# Side-chain swaps in a minibinder for a winged helix-turn-helix regulator

The target is a winged helix-turn-helix transcriptional regulator from Acidobacteriota, or possibly one domain of it.

Target sequence: MTTDTLRPLVDTLKALAHPVRLRILALLQGGELCVCEVAEVLGLAPSTVSEHLTALRRTGLVRERKVGRWVHVALADEAAARPMVEALWPLMAAAEADLARDLAQARALRCVTCDPAACPVPEPA

The site includes a helical patch, a nearby strand and loop, and the target's C-terminal helix and proline-rich tail. The binder has 85 residues and three helices.

Starting binder sequence: NPQEEENQALAMAITVGLAALYREMAEDHSRRAERRIRRRLRRLQRDIDELEESSPDDEDFQNDVRRYRRHLRRLQRWVRERYGN

The predicted pose of the binder on its target:
Amino acid sequence: MTTDTLRPLVDTLKALAHPVRLRILALLQGGELCVCEVAEVLGLAPSTVSEHLTALRRTGLVRERKVGRWVHVALADEAAARPMVEALWPLMAAAEADLARDLAQARALRCVTCDPAACPVPEPA
Amino acid sequence: NPQEEENQALAMAITVGLAALYREMAEDHSRRAERRIRRRLRRLQRDIDELEESSPDDEDFQNDVRRYRRHLRRLQRWVRERYGN
């Protein structure tokens, strides 16, 4: 195996070597989100989230699309590195105590761009 | 174009505010939370009204406004049922 055949893998590992980018990928495992929704869950400015998304996009791990004025981001299903990210899920779940809370928050946010009937609310009584 | 940037920022604030309210209600909808929830609803209503008034000819923003109002009406109904008028 030559050094050139390993460079895409090395670049992917470098993109994954940041706690914020790992958290973004975990959130996107549950589906597409807009940049503002990712920023809300992570407690970061949208511009900071966009910088991390640029790094992830350059490796092919995420894709973006515009819906009206909103930028949506999702995992890229065709990415060669997708199995590597999937292998990391159990490690991230073990290392991040608040991941379940973050994922639940992301589910609630994801419904805001949908019809209100899709958003769960508690029973009022 | 400065108005459009302000409208985009407002739309983002409304989206974040709605999401935060859904999350908070799932975590705490006790009687102690009532005043905070009602205050957040009033702020959302003001922001949605402002976006509607500042973007009368922009169909994308008006589609956003219609979606936000559906959320607002659902949440207002929930508050009435939970806490009374």
């Amino acid at each position: 195996m030559t050094t050139d055949t390993l460079r895409p893998l090395v670049d992917t590992l470098k993109a994954l070597a940041h706690p914020v980018r790992l958290r973004i990928l975990a959130l996107l495992q549950g589906g597409e989100l807009c940049v503002c929704e990712v920023a809300e869950v992570l407690g970061l400015a949208p511009s900071t989230v966009s910088e991390h998304l640029t790094a992830l996009r350059r490796t092919g791990l995420v894709r973006e699309r515009k819906v009206g004025r909103w930028v949506h981001v999702a995992l890229a299903d065709e990415a060669a590195a997708r199995p590597m990210v999937e292998a990391l899920w159990p490690l991230m779940a073990a290392a991040e105590a608040d991941l379940a809370r973050d994922l639940a928050q992301a589910r609630a946010l994801r419904c805001v761009t949908c019809d209100p009937a899709a958003c769960p609310v508690p029973e009022p009584a | 174009n400065p108005q459009e940037e302000e409208n985009q920022a407002l739309a983002m604030a409304i989206t974040v505010g709605l999401a935060a309210l859904y999350r908070e209600m799932a975590e705490d909808h006790s009687r102690r939370a009532e005043r905070r929830i009602r205050r957040r609803l009033r702020r959302l209503q003001r922001d949605i009204d402002e976006l509607e008034e500042s973007s009368p000819d922009d169909e994308d923003f008006q589609n956003d406004v219609r979606r936000y109002r559906r959320h607002l009406r659902r949440l207002q109904r929930w508050v009435r049922e939970r806490y009374g008028n």

Binder helix 1 lies across target Cys36, Glu40, Arg69 and Trp70 and continues toward target Leu109 and Val112. Binder helix 3 follows the target from Val112 to Pro124.

All structures here are computed, and every outcome is inferred from them rather than measured. Each step makes one or more swaps in the parent sequence, meaning the best binder so far, and is judged against it.

## Step 1

Q: What does p.Tyr68Ile + p.Arg70Val do in helix 3?

A: The result is expected to be a far weaker binder. In the parent sequence, Tyr68 only grazes target Trp70, while binder Arg70 rests against target Pro116. The variant cannot be placed reliably on the target, so neither swap can be singled out.

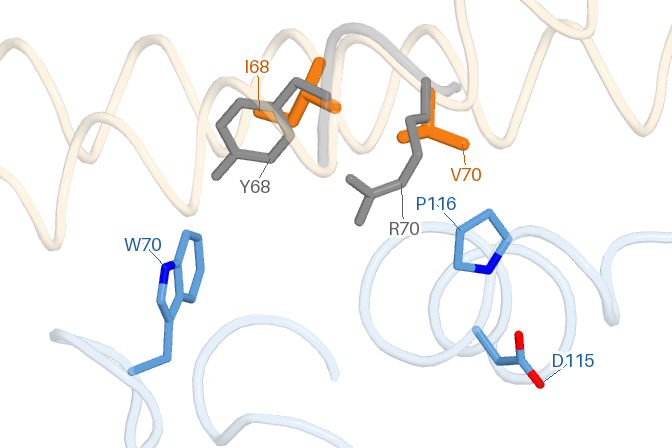
The p.Tyr68Ile + p.Arg70Val swaps, with old side chains gray, new ones orange, and target Trp70, Asp115 and Pro116 blue. Here and below, any dashes link polar atoms that lie close in one sampled model; only those that persist from model to model count as bonds in the text.

## Step 2

Q: How does p.Gln8Met in helix 1 fare?

A: It is computed to be favorable. Binder Gln8 hardly reaches target Arg69 and Trp70, whereas methionine settles against both. A flexible, nonpolar side chain probably suits the indole ring and the arginine's hydrocarbon stem better than an amide does. Met8 joins the parent sequence.

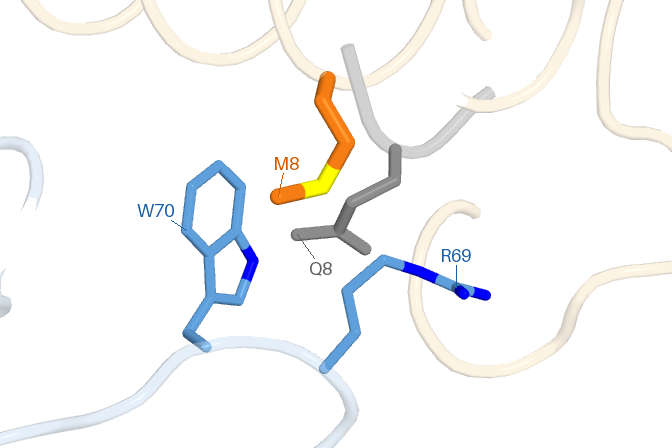
The p.Gln8Met swap beside target Arg69 and Trp70.

## Step 3

Q: What follows from p.Leu18Met + p.Arg67Met, in helices 1 and 3?

A: The pair is computed to be strongly unfavorable. Binder position 18 still touches target Val112, and position 67 still touches target Thr113. Methionine, however, cannot replace Arg67's hydrogen bonds to the backbone of those target residues. That loss may contribute, though the two swaps are not separated.

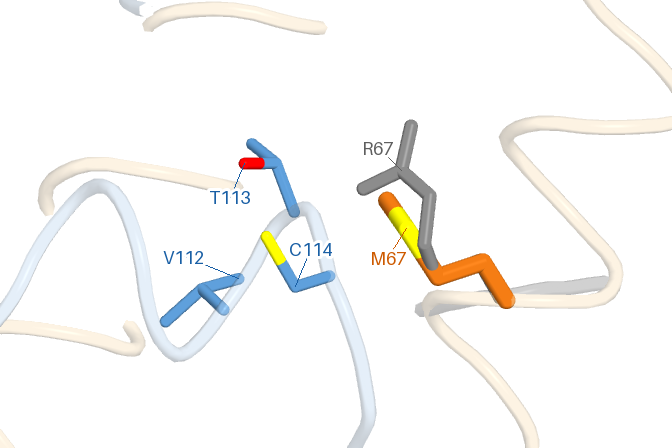
The p.Arg67Met swap near target Val112, Thr113 and Cys114.

## Step 4

Q: What happens when p.Tyr22Phe removes a hydroxyl from helix 1?

A: A weaker binder is expected. The ring keeps target Val112 and Cys119 but trades Val121 for Cys111 and Pro120. Binder His29 loses its contact with target Pro122, and binder Trp78 its hydrogen bond there. Tyrosine may help hold the tail in a suitable position.

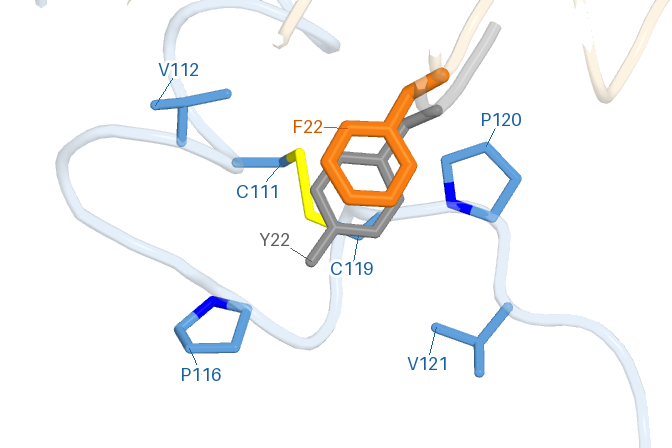
The p.Tyr22Phe swap among target Cys111, Val112, Cys119, Pro120 and Val121.

## Step 5

Q: What is the effect of p.His71Val in helix 3?

A: This swap is computed to be highly unfavorable. Binder His71 lies against target Val112 and Pro116 and hydrogen-bonds to the Val112 backbone. Valine retains only the proline contact, suggesting that histidine's reach, its polar ring, or both matter here.

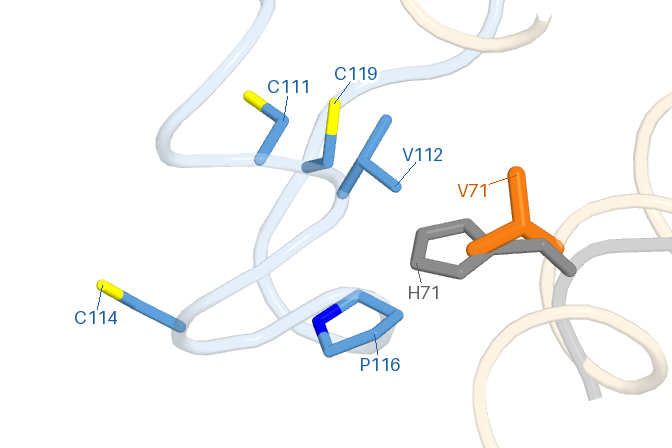
The p.His71Val swap facing target Val112, Cys114 and Pro116.

## Step 6

Q: How does the design respond to p.Arg74Gln in helix 3?

A: Predicted binding is about the same. Binder Arg74 hydrogen-bonds to the target backbone at Pro116 and Cys119. Glutamine keeps the first bond and leans on target Val121 in place of Ala117. New contacts elsewhere, including a salt bridge from binder Arg70 to target Asp115, may compensate. The parent sequence keeps Arg74.

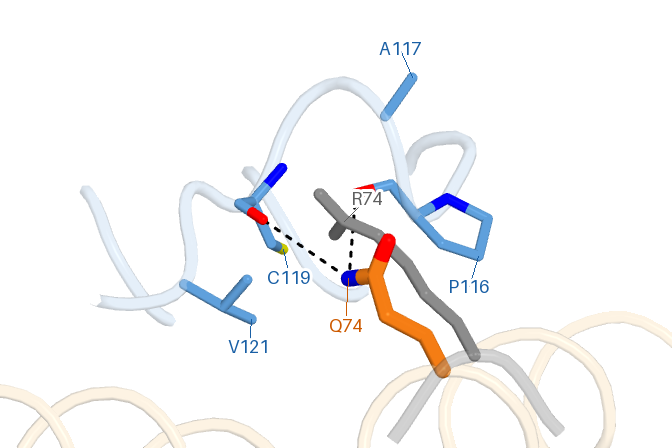
The p.Arg74Gln swap with target Pro116, Ala117, Cys119 and Val121.

## Step 7

Q: What comes of p.Asp64Pro, early in helix 3?

A: It is computed to be roughly neutral. A hydrogen bond to target Trp70 gives way to nonpolar contact with the same residue, perhaps an even trade. Proline often disrupts helices, but may cost less near the start of one. The swap is not kept.

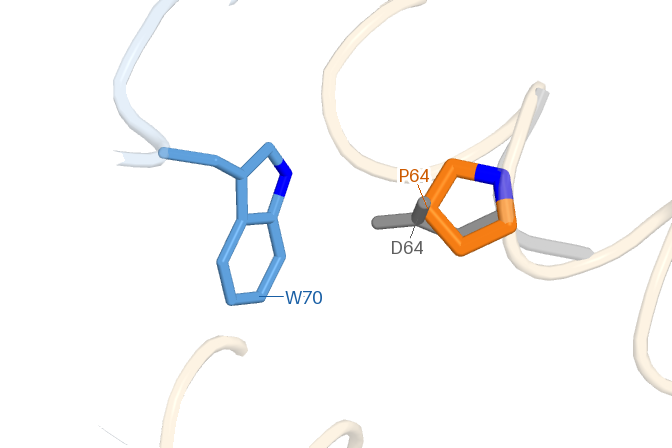
The p.Asp64Pro swap next to target Trp70.

## Step 8

Q: How does p.Thr15Ile + p.Arg67Leu, in helices 1 and 3, compare?

A: Expected binding is essentially unchanged. Binder Ile15 keeps threonine's contact with target Val112 and adds Thr113. Binder Leu67 touches target Thr113 but lacks arginine's backbone hydrogen bonds. Either Ile15 offsets that loss or leucine is tolerated in its own right. Neither swap is carried forward.

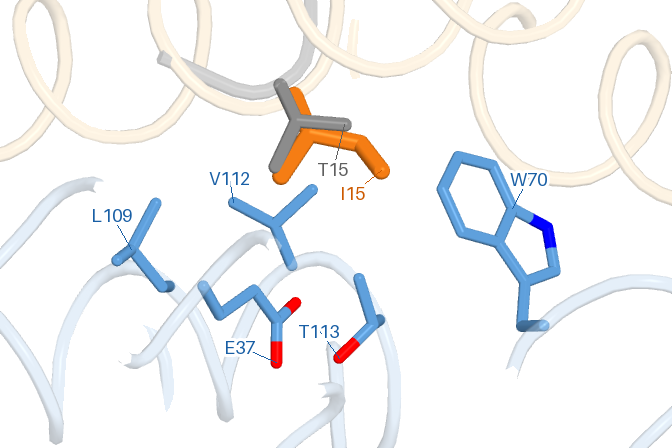
The p.Thr15Ile swap near target Leu109, Val112 and Thr113.

## Step 9

Q: What does p.Trp78Phe do, late in helix 3?

A: The variant is expected to be a weaker binder. Binder Trp78 spans target Val121, Pro122 and Pro124 and hydrogen-bonds to the Pro122 backbone. Phenylalanine, smaller and without a donor, reaches only Val121. The tail appears to suit the broad indole ring.

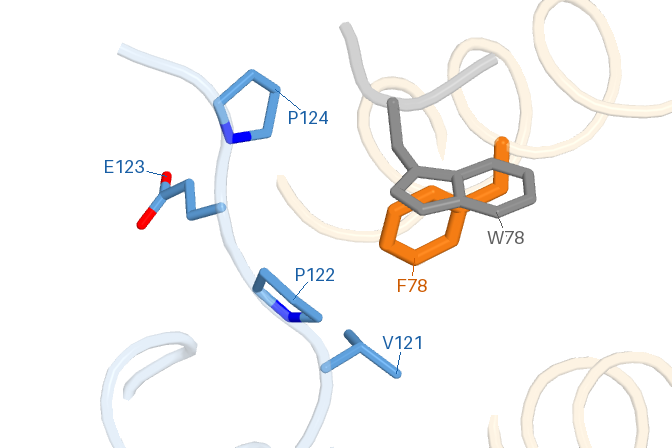
The p.Trp78Phe swap along target Val121, Pro122, Glu123 and Pro124.

## Step 10

Q: What is predicted for p.Arg67Pro + p.Glu81Ala, both in helix 3?

A: Together they are computed to be very unfavorable. Binder Ala81 still meets target Pro124, as glutamate does. Binder Pro67 gives up the bonds to target Val112 and Thr113 and only brushes Pro116. Proline may also distort the helix, although its share of the result is not isolated.

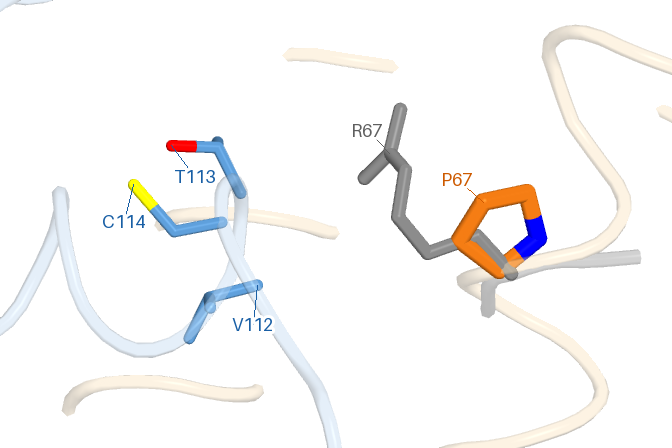
The p.Arg67Pro swap beside target Val112, Thr113 and Cys114.

## Step 11

Q: How does p.Ala19Ile in helix 1 turn out?

A: A much weaker binder is expected. Binder Ala19 sits against Ala108 and Leu109 on the target helix, and with isoleucine no dependable arrangement of the complex emerges. The likely reason is that a methyl group fits between these helices while a branched side chain pushes them apart.

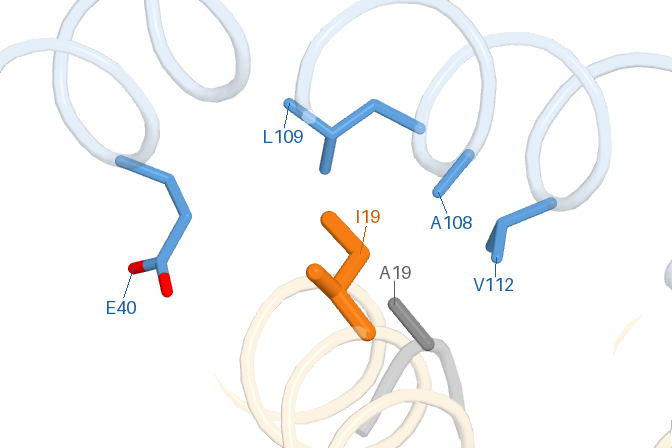
The p.Ala19Ile swap among target Glu40, Ala108, Leu109 and Val112.

## Step 12

Q: What results from p.His71Met in helix 3?

A: It is computed to be strongly unfavorable. Methionine preserves the contacts with target Val112 and Pro116 but loses the backbone hydrogen bond, and binder Tyr22 slips off target Val112. Read alongside the valine variant, this suggests that reach alone cannot replace histidine's polar interaction.

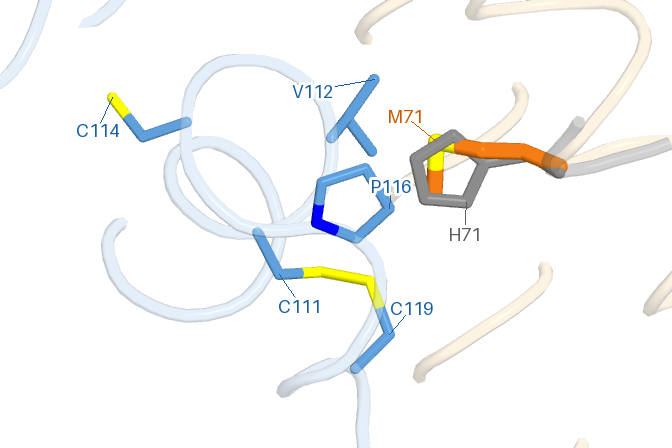
The p.His71Met swap facing target Val112, Cys114 and Pro116.

## Step 13

Q: What happens with p.Thr15Tyr + p.Trp78Val, in helices 1 and 3?

A: This design is expected to be a far weaker binder. In the parent sequence, Thr15 touches target Val112 and Trp78 covers the target's tail. The variant has no trustworthy modelled placement. Crowding at position 15 and lost coverage at position 78 are both plausible causes.

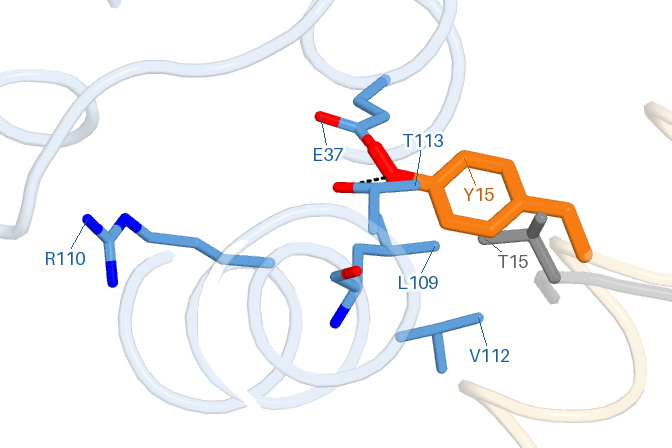
The p.Thr15Tyr swap near target Glu37, Leu109, Val112 and Thr113.

## Step 14

Q: How does p.Arg67Phe in helix 3 fare on its own?

A: The swap is computed to be highly unfavorable. Phenylalanine lies against target Val112 and Thr113 but cannot hydrogen-bond to their backbone as arginine does. Leucine also lacks those bonds in the neutral pair of step 8, so the ring's bulk or shape may contribute too.

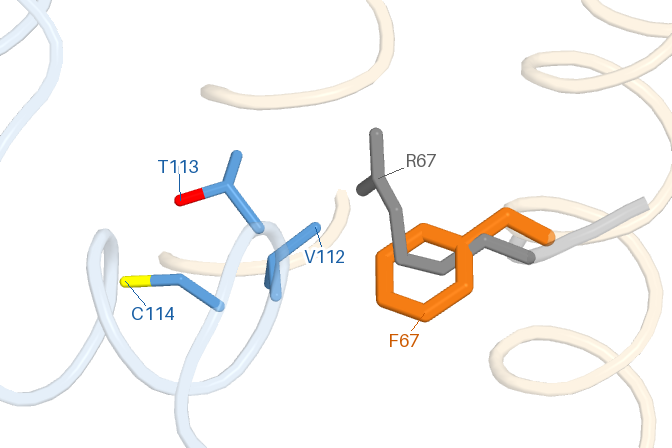
The p.Arg67Phe swap with target Val112, Thr113 and Cys114.

## Step 15

Q: What follows from p.Met12Phe + p.Ile37Leu, in helices 1 and 2?

A: The result is expected to be a stronger binder. Binder Phe12 keeps methionine's contacts with target Cys36, Glu37 and Glu40 and adds Trp70, although binder Ala11 and Asp64 lose their interactions with that tryptophan. Binder position 37 has no lasting target contact before or after. Aromatic packing is a plausible explanation, but an internal effect of Leu37 cannot be excluded. Both swaps join Met8 in the parent sequence.

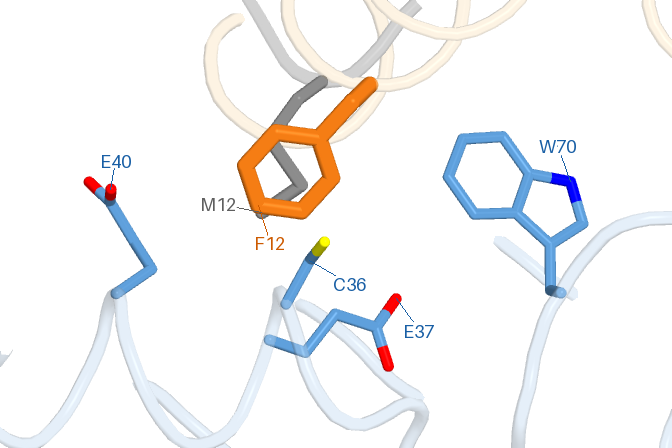
The p.Met12Phe swap among target Cys36, Glu37, Glu40 and Trp70.

## Step 16

Q: What is the effect of p.Met8Tyr + p.Arg23Ile, both in helix 1?

A: The combination is computed to be unfavorable. Binder position 8 still meets target Arg69 and Trp70, and position 23 still meets target Gln105 and Ala108, so the local contacts do not explain it. Farther away, binder His29 and Arg74 lose some contacts with the tail, which may contribute.

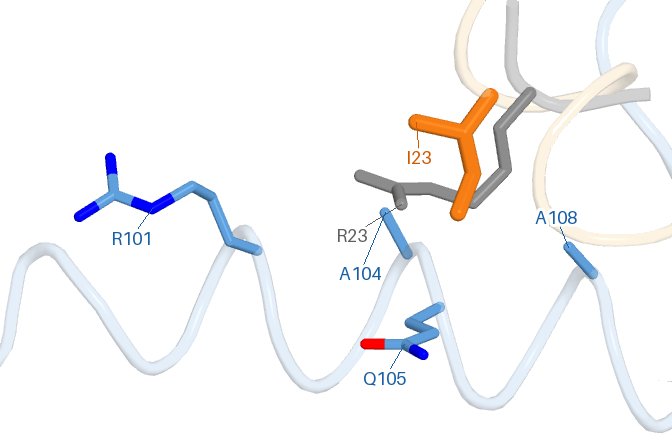
The p.Arg23Ile swap along target Arg101, Ala104, Gln105 and Ala108.

## Step 17

Q: How does p.His71Met + p.Arg82Leu in helix 3 compare?

A: A weaker binder is expected. Binder Leu82 touches target Pro124, as arginine does. Binder Met71 stays against target Val112 and Pro116 but forfeits hydrogen bonds to the target backbone at Val112 and Cys114. Step 12, though run on an earlier parent sequence, points to Met71 as the likely cause.

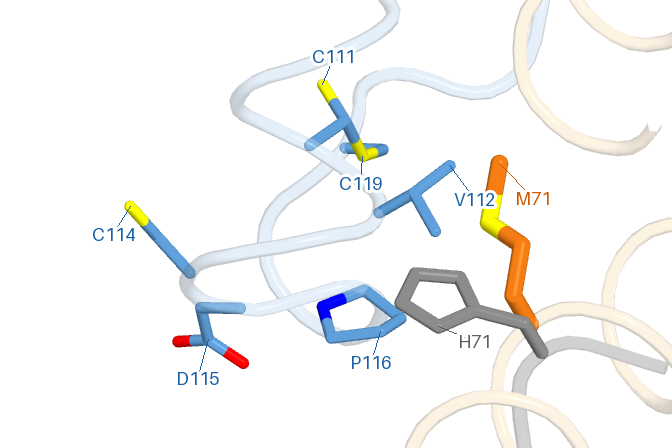
The p.His71Met swap near target Val112, Cys114, Asp115 and Pro116.

## Step 18

Q: What does p.Arg40Gln do in helix 2?

A: Predicted binding stays about level. Neither side chain at binder position 40 makes sustained contact with the target, which probably explains why removing the charge matters little. The parent sequence keeps its arginine.

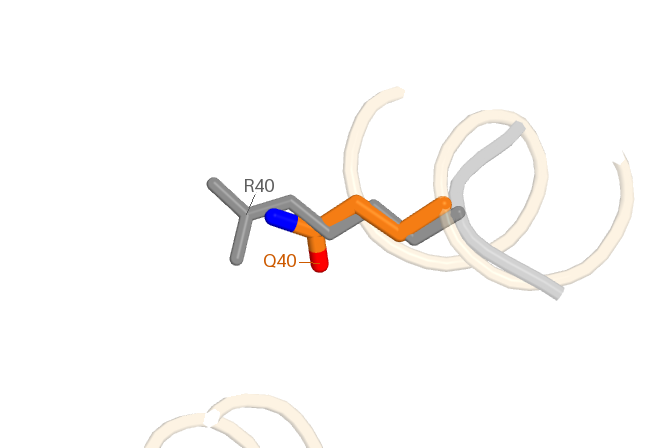
The p.Arg40Gln swap, with no target residue close enough to draw.

## Step 19

Q: What comes of p.His71Tyr in helix 3?

A: It is computed to be very unfavorable. Tyrosine retains contact with target Val112 and Pro116 but loses the backbone bonds to Val112 and Cys114. Binder Tyr22 also leaves target Val112 and Cys119. A polar ring alone seems insufficient, probably because its donor must sit where histidine's does.

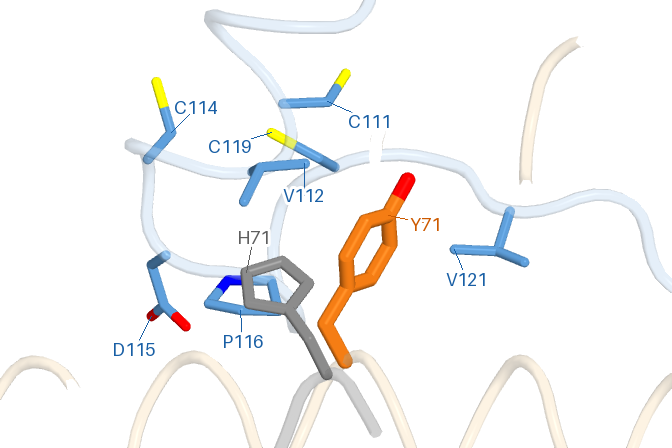
The p.His71Tyr swap among target Val112, Cys114, Pro116 and Cys119.

## The resulting design

The best design comes from step 15 and carries p.Gln8Met + p.Met12Phe + p.Ile37Leu. It is expected to be a far stronger binder than the start, and its interface is predicted with confidence.

Final binder sequence: NPQEEENMALAFAITVGLAALYREMAEDHSRRAERRLRRRLRRLQRDIDELEESSPDDEDFQNDVRRYRRHLRRLQRWVRERYGN

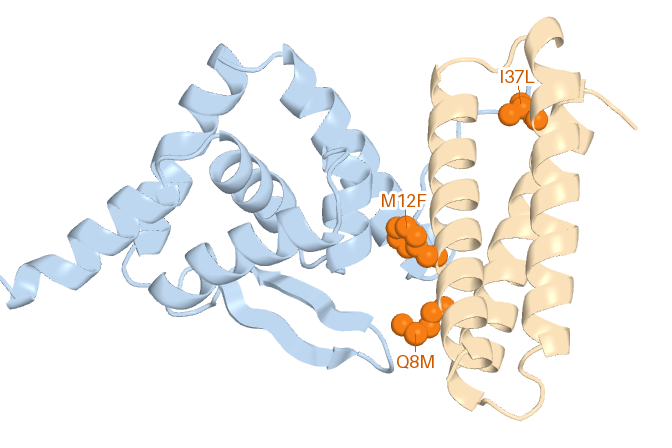
The whole final complex, with the target pale blue, the binder pale orange, and side chains that differ from the start as orange spheres.

## What this target wants from a binder

On binder helix 1, the predictions favor nonpolar side chains around target Trp70: methionine at position 8 and probably phenylalanine at 12, which is tested only alongside Leu37. They favor a small residue at 19, against target Ala108 and Leu109, and tyrosine over phenylalanine at 22, where the target's helix and tail meet.

On binder helix 3, they favor side chains that both cover the target and hydrogen-bond to its backbone. His71, beside target Val112 and Cys114, is the clearest case, and Trp78 plays a similar part at target Pro122. Arginine is the safest choice at binder position 67, with leucine matching it in the presence of Ile15. Binder positions 40, 64 and 74 accept the swaps tried with little predicted change.

The predictions argue against branched bulk at binder position 19, replacing His71, shrinking Trp78, and phenylalanine at 67. Methionine or proline at 67, and the joint change at 68 and 70, also warrant caution, though that evidence comes only from paired swaps.